Recognition of a bdelloid RING-type protein by a helical minibinder

The binder covers two separate stretches of a RING-type domain-containing protein from Bdelloidea. One is a cysteine-rich region near the start of the chain. The other, near its end, runs from a short polar helix into a long loop dotted with leucine, isoleucine and proline.

Target sequence: MVGYNSKNLDDIQSLYKCNCCLLILREPVQLIDCAHRMCQSCASDQSGNTITCAECGEQTMREKLILDRGFKNDMQTLLIICSLCSWTGLLNIYQNHLDQYHPNPICDSCSQKFNSVNDLNRHIQHDCEKITLNCPLKQIGCEEMVNI

Starting binder, 72 residues: PSREEMIRFIRRMLIVFGVSEEDKRAFERGVERASDETVLFAYEAMKEISQVKYLRARRLHVRYLIAWLARQ

A model of the two together, with the target as the first chain:
């Protein structure tokens, strides 16, 4: 799994976003050594006994990760614009909207069909070969292009 | 941050991004001979790459950075 995607993602404060997938936190865990947060699934995707913060590089022992239920509750009233349609609502009902209205989403870039919006978003993050972005390293000759 | 701290940060981001063992070894070869200025540039570049929206794109950009480092 990965975090929640939304059209208003850029308007969401950075403290509500996963430091790994850069999406809205899903089941946030706190990395106690740096206090940054990531999705529980993003932490589970890392192997080994330590979890590395993708923002600052500090490492936390896996057994010391804390599900941040209070922070999850604070997030429930975030205003969300659906990533796939014009629906607007609160985070606490967003998953119900996705399940009801987007049960079999399609990747716009590669046309592959998925069984959930979360599976689509994970595919976009990790696997889609048809998505490219401009390389931030143009000053050293990196000319990779974004495909929309 | 010191040279050692910057290199440690980059190594950790290579793990987080899930780059290949071949690319990790190429980084180690390149950084061994790199100047402090080159290491600082790679560190700042890695921070920019870490903000790229998609993880697969981060891997591709990191591969380019490692190849550049090898040419320095």
């Amino acid at each position: 799994m990965v975090g929640y995607n939304s059209k208003n993602l850029d308007d969401i404060q950075s403290l509500y976003k996963c430091n790994c997938c850069l999406l809205i936190l899903r089941e946030p865990v706190q990395l106690i050594d740096c206090a940054h947060r990531m999705c529980q699934s993003c932490a589970s995707d890392q192997s080994g006994n330590t979890i590395t913060c993708a923002e600052c590089g500090e490492q936390t022992m896996r057994e010391k990760l804390i599900l941040d239920r209070g922070f999850k509750n604070d997030m429930q009233t975030l205003l969300i614009i659906c990533s796939l349609c014009s629906w607007t609502g609160l985070l606490n009902i967003y998953q119900n909207h996705l399940d009801q209205y987007h049960p079999n989403p399609i990747c716009d870039s590669c046309s592959q069909k998925f069984n959930s919006v979360n599976d689509l978003n994970r595919h976009i993050q990790h696997d889609c070969e048809k998505i490219t972005l401009n390389c931030p390293l143009k000053q050293i000759g990196c000319e990779e292009m974004v495909n929309i | 941050p010191s040279r050692e701290e910057m290199i440690r940060f980059i190594r950790r981001m290579l793990i987080v991004f899930g780059v290949s063992e071949e690319d990790k070894r190429a980084f180690e070869r390149g950084v061994e001979r790199a100047s402090d200025e080159t290491v600082l540039f790679a560190y700042e570049a890695m921070k920019e790459i870490s903000q790229v929206k998609y993880l697969r794109a981060r891997r591709l950009h990191v591969r380019y950075l490692i190849a550049w480092l090898a040419r320095q």

Helix 1 of the binder lies against target T52 to Q59, while helix 3, helix 4 and the loop between them mainly follow the target from I124 onward. All structures and outcomes here are computational predictions, and real binding could differ. Replacements always refer to the binder, and each design is made from and compared with the best design so far.

1. With R12→K in helix 1 and R56→K in helix 4, the design is inferior by the score. R12 originally lies along target T52 and Q59 and hydrogen-bonds to the G57 backbone, while R56 meets target Q125, H126, D127 and E129. Lysine keeps the charge but lacks arginine's broad hydrogen-bonding tip. That may matter, though the new complex is too uncertain to show it. The starting design stays.

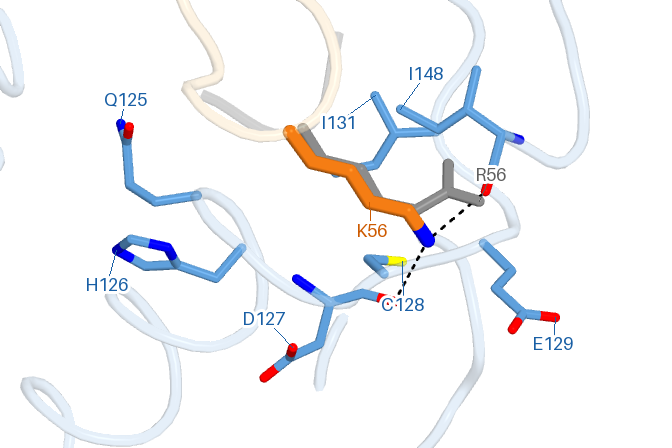
R56→K near target Q125, H126, D127 and E129, with the old side chain gray, the new one orange and target residues blue. In every panel, a dashed line is a polar contact in that particular model; the description keeps to bonds found in a majority of the models.

2. The modelled interface deteriorates with M13→R, L55→K, H61→M and Y64→F. Beforehand, M13 in helix 1 touches target A54. In helix 4, L55 meets target H126, H61 rests by P136, and Y64 hydrogen-bonds to the backbone of I140 to C142. The set charges two nonpolar contact residues and removes a hydroxyl, but without a reliable placement of the binder no single cause emerges. It is discarded.

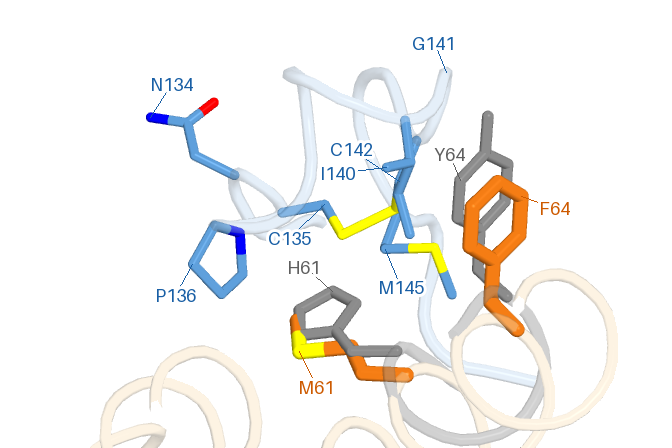
H61→M and Y64→F beside target C135, P136 and I140 to C142.

3. Pairing K53→N in the loop with Y64→F gives an inferior score. K53 bonds to target Q125 through its backbone, which asparagine could also do, whereas phenylalanine cannot make a tyrosine's side-chain hydrogen bonds. The hydroxyl is a possible cause, but the binder's position is again unresolved, and the starting design remains.

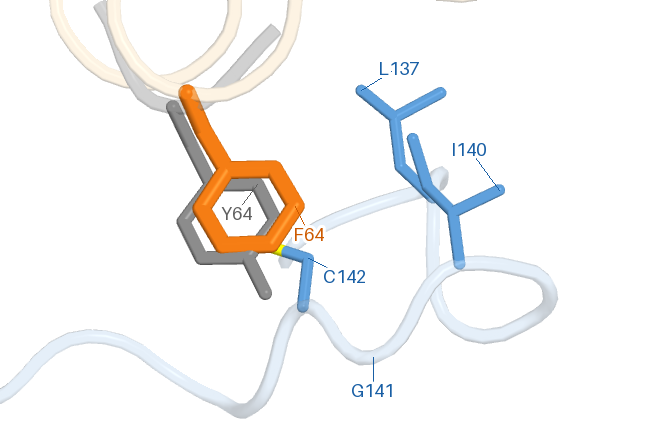
Y64→F with target L137, I140, G141 and C142.

4. V52→T in the loop and H61→A in helix 4 improve the modelled interface. Threonine, similar in shape to valine, still touches target P136. Alanine gives up histidine's contacts with target C135 and E144 and lies against P136 and L137, so a small side chain may let the helix settle on this nonpolar ridge. Binder R56 gains a hydrogen bond to the target C128 backbone, while K53 loses its bond to Q125. Both replacements are carried forward.

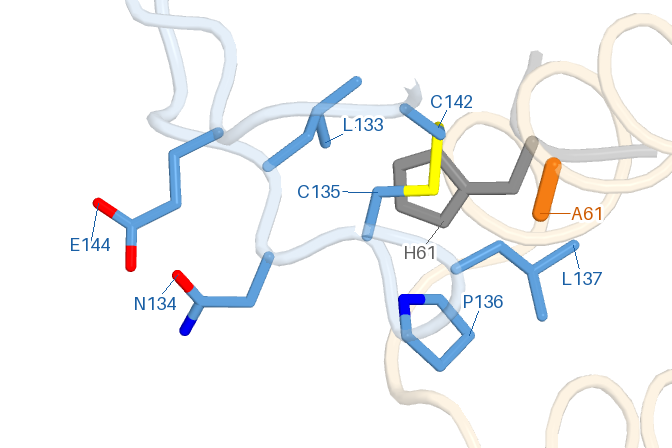
H61→A against target C135, P136, L137 and E144.

5. A design carrying F9→Y in helix 1 and L55→D is inferior by the score. Tyrosine covers target C56 and G57 as phenylalanine does, and aspartate keeps leucine's backbone pairing with Q125 and its contact with H126. Binder R12 slips off target T52, and Y54 off Q125. Added polarity at two nonpolar contacts may be the cost, and design 4 stays ahead.

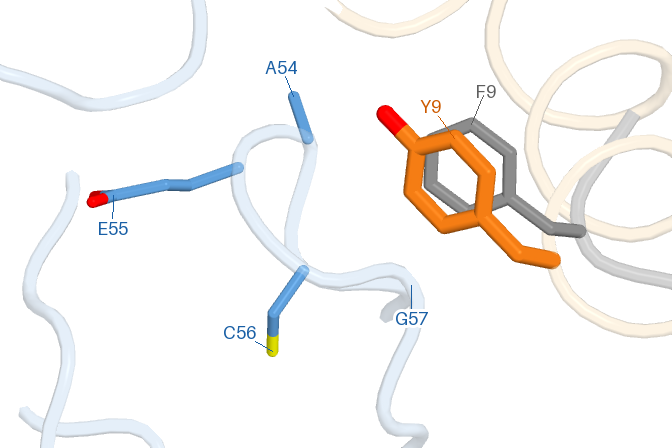
F9→Y beside target C56 and G57.

6. With R12→K and L55→K, the modelled interface deteriorates sharply. K12 still bonds to the target G57 backbone but no longer reaches T52. K55 keeps the pairing with Q125 and adds contacts with target C20 and C21, while binder R56 leaves D127 and E129. The contacts hardly account for so large a drop, although a charge beside the cysteines may be unwelcome. Neither lysine is kept.

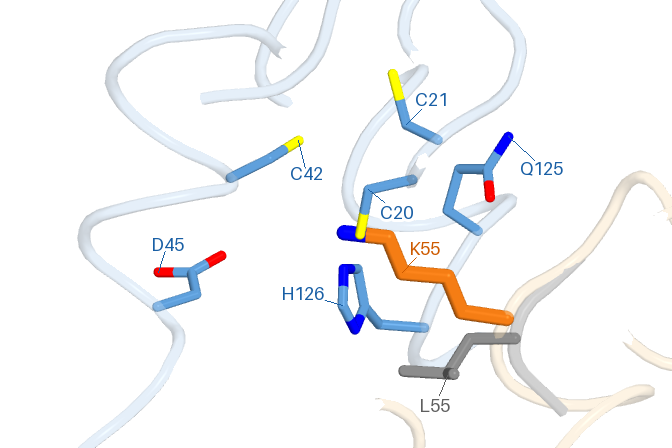
L55→K near target C20, C21, Q125 and H126.

7. R58→V and A61→I, both in helix 4, make the design far inferior by the score. Arginine's hydrogen bond to the target C20 backbone disappears, and the short valine finds no lasting partner. Isoleucine adds target C135 to alanine's contacts, but its branched bulk may shift the helix, since binder Y54 and R56 each lose a contact. Either replacement could be responsible, and both are dropped.

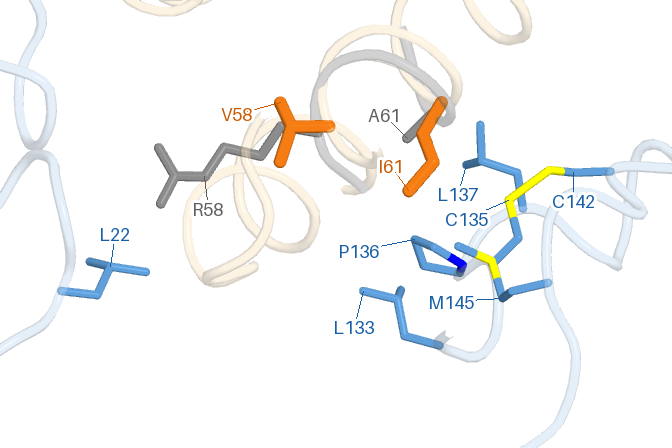
A61→I and R58→V among target L22, C135, P136 and L137.

8. Combining I49→A, L55→R, A57→F and Y64→H causes a large deterioration in the modelled interface. Previously, I49 in helix 3 touches target L137, and the three helix 4 residues meet H126, L133 and G141 with C142, respectively. The set trims one nonpolar contact, charges another and puts a ring where a methyl group sits. No dependable complex results, so these effects cannot be separated, and design 4 stands.

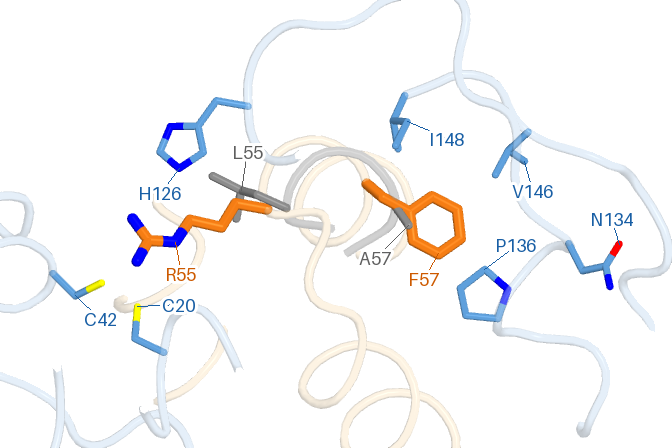
A57→F and L55→R near target C20, H126, N134 and P136.

9. The score is far inferior after Y54→R in the loop and L65→V in helix 4. The tyrosine spans target I124, Q125, I131 and L133, a largely nonpolar patch suited to a flat ring, whereas L65 only grazes L137 and I140. Losing the ring is the likelier cause, though the new arrangement is uncertain and L65 could also support the binder's fold. The pair is rejected.

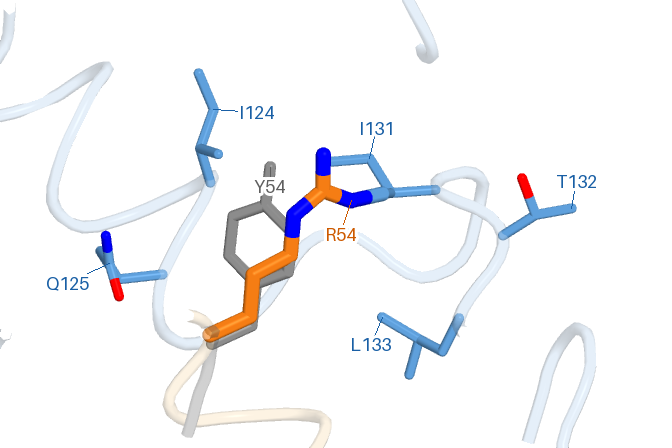
Y54→R by target I124, Q125, I131 and L133.

10. V16→Y, T52→L, Y54→G and A57→M together leave the modelled interface much poorer. Three small residues grow: V16 in helix 1 next to target T52, the binder's own T52 next to target P136, and A57 next to L133. Glycine removes the ring from the I124 and I131 patch and probably loosens the loop. The binder has no trustworthy placement, so crowding and lost contact both remain possible. Nothing is retained.

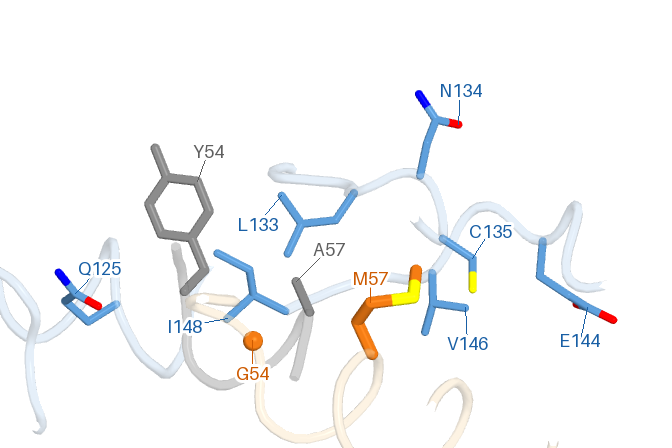
A57→M and Y54→G near target Q125, L133 and N134.

11. With M13→R, T38→I, T52→I and L55→F, the design is far inferior by the score. Beforehand, M13 touches target A54, binder T52 touches P136 and L55 touches H126, while T38 in helix 3 has no regular partner. Arginine at 13 appears in an inferior design for the second time and may suit the nonpolar A54 poorly, but the unresolved complex cannot confirm this. Design 4 remains the best design so far.

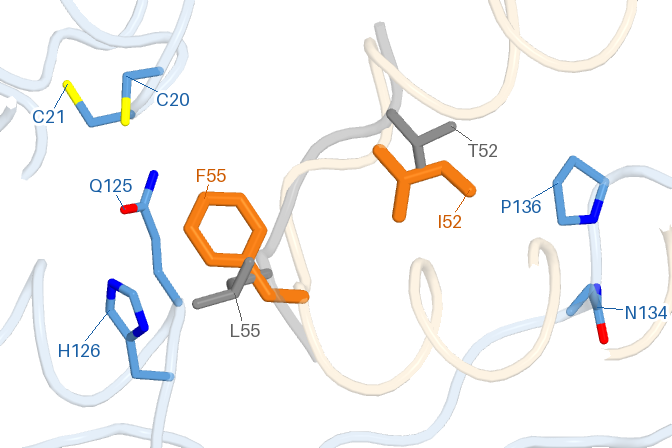
L55→F and T52→I near target C20, H126 and P136.

12. The modelled interface improves with K53→R and L55→F. Lysine only brushes target L22, whereas arginine hydrogen-bonds to target N5 and Q125, and the backbone bond from position 53 to Q125 returns. Phenylalanine keeps the backbone pairing and extends leucine's reach from H126 to C20. Both residues thus bridge the two stretches of the target, a plausible source of the gain, and both are carried forward. L55→F alone evidently does not explain design 11.

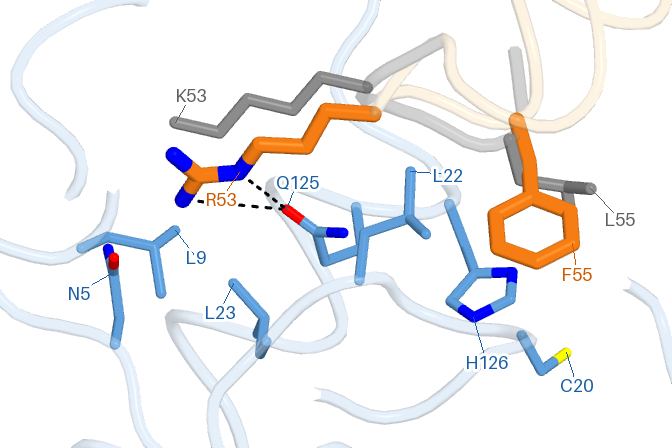
K53→R and L55→F with target N5, C20, Q125 and H126.

13. S50→A in helix 3 and F55→E yield an inferior score. Position 50 only skims target L22 and A54 with either residue. Glutamate gains a hydrogen bond to target H126 but loses the ring's contact with C20, and binder Y54 leaves I131. As with aspartate, lysine and arginine, a charge at 55 accompanies a decline, suggesting that nonpolar cover matters more here than an added bond. Design 12 stays.

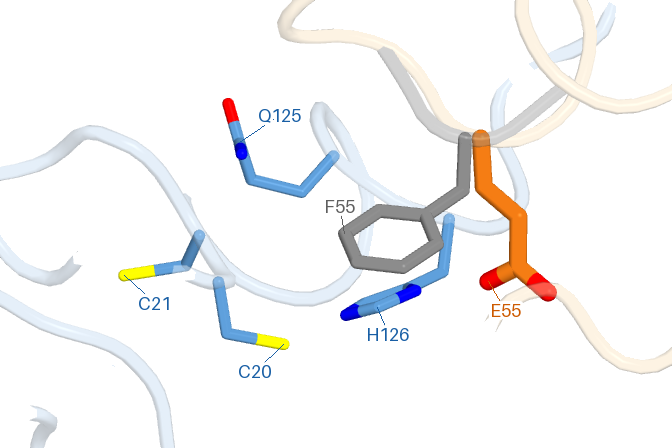
F55→E beside target C20, Q125 and H126.

14. On making R12→M and R56→A, the modelled interface deteriorates. Methionine lies along target T52, G57 and Q59 but cannot supply arginine's bond to the G57 backbone. Alanine touches only target I148, giving up hydrogen bonds to C128 and N147 and contacts with E129 and L133. The lost polar bonds probably contribute, and both arginines are kept.

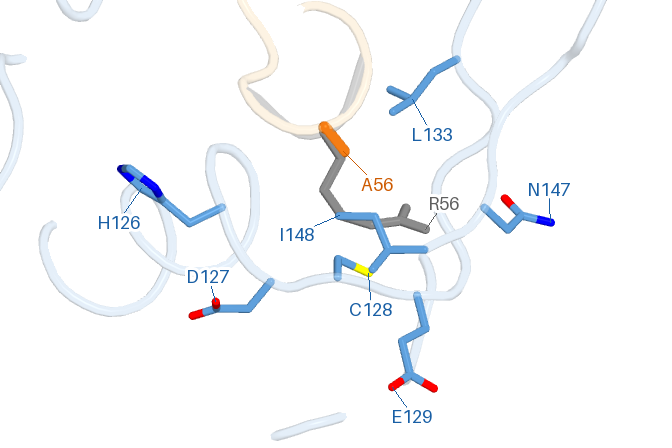
R56→A near target C128, E129, L133, N147 and I148.

15. V16→Q in helix 1 with A45→L in helix 3 is inferior by the score. Glutamine trades valine's nonpolar contact with target T52 for a hydrogen bond to its backbone. Leucine reaches target L137, Q139 and I140, where alanine only grazes L137. Apart from binder R56 losing its bond to N147, the contacts offer little explanation, and design 12 holds.

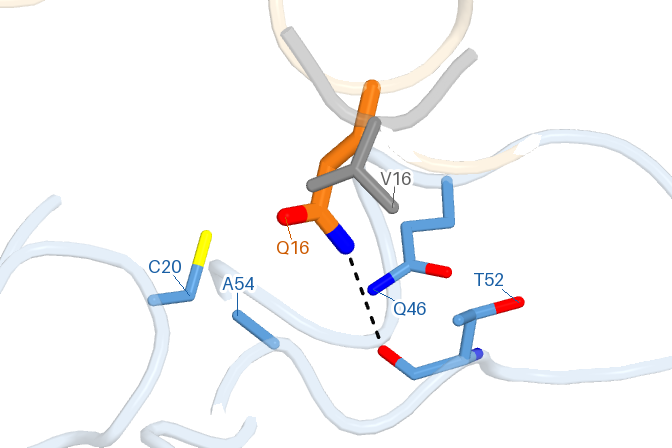
V16→Q next to target T52 and A54.

16. With I15→T, T38→D, A57→E and W68→Y, the modelled interface improves. Positions 15 and 38, in helices 1 and 3, make no persistent target contact before or after. In helix 4, tyrosine covers target I140 as tryptophan does, while glutamate keeps alanine's contact with L133 and adds a hydrogen bond to the N134 backbone. Binder R59 now bonds to the H126 backbone and L60 meets C142, though R56 loses N147. Glutamate offers the most direct explanation but is not tested alone. All four are kept.

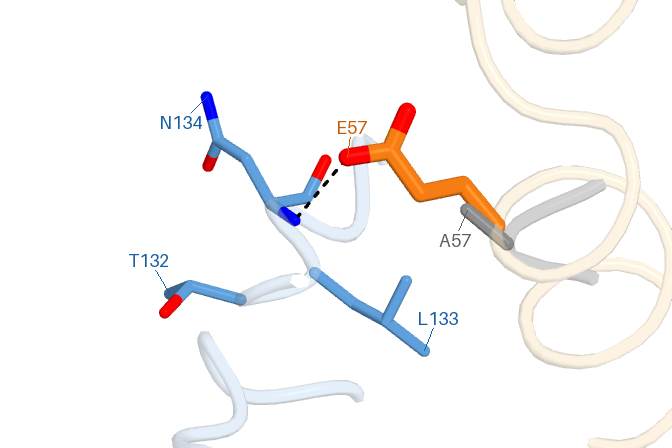
A57→E alongside target T132, L133 and N134.

Design 16 is the best overall and is far superior to the start by the score, with a confidently predicted interface. It carries I15→T, T38→D, V52→T, K53→R, L55→F, A57→E, H61→A and W68→Y.

Final sequence: PSREEMIRFIRRMLTVFGVSEEDKRAFERGVERASDEDVLFAYEAMKEISQTRYFRERRLAVRYLIAYLARQ

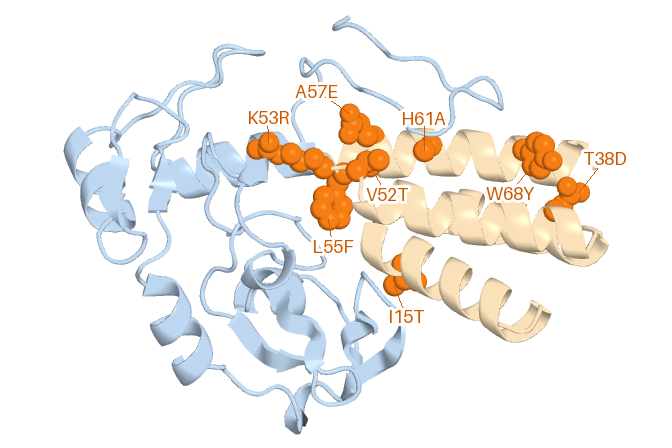
The final complex, with the target pale blue, the binder pale orange and side chains that differ from the start as orange spheres.

The predictions favor an interface centered on the binder's loop and helix 4, though every design changes several residues and the preferences are therefore inferred. Position 54 suits an aromatic ring over target I124 and I131, and position 55 a nonpolar ring between C20 and H126, with its backbone paired to Q125. Arginine is favored at 53, for target N5 and Q125, and at 12, 56 and 58, for the backbone of G57, C128 and C20. Glutamate at 57 reaches the N134 backbone. Small residues suit 52 and 61 beside target P136, while Y64 and an aromatic residue at 68 cover I140 to C142. In helix 1, nonpolar F9, M13 and V16 cover target T52 to G57.

The predictions weigh against charge at 13 or 55, bulk at 61, loss of either tyrosine at 54 or 64, and replacement of the backbone-binding arginines, even by lysine. Extra contacts alone do not ensure a better modelled interface.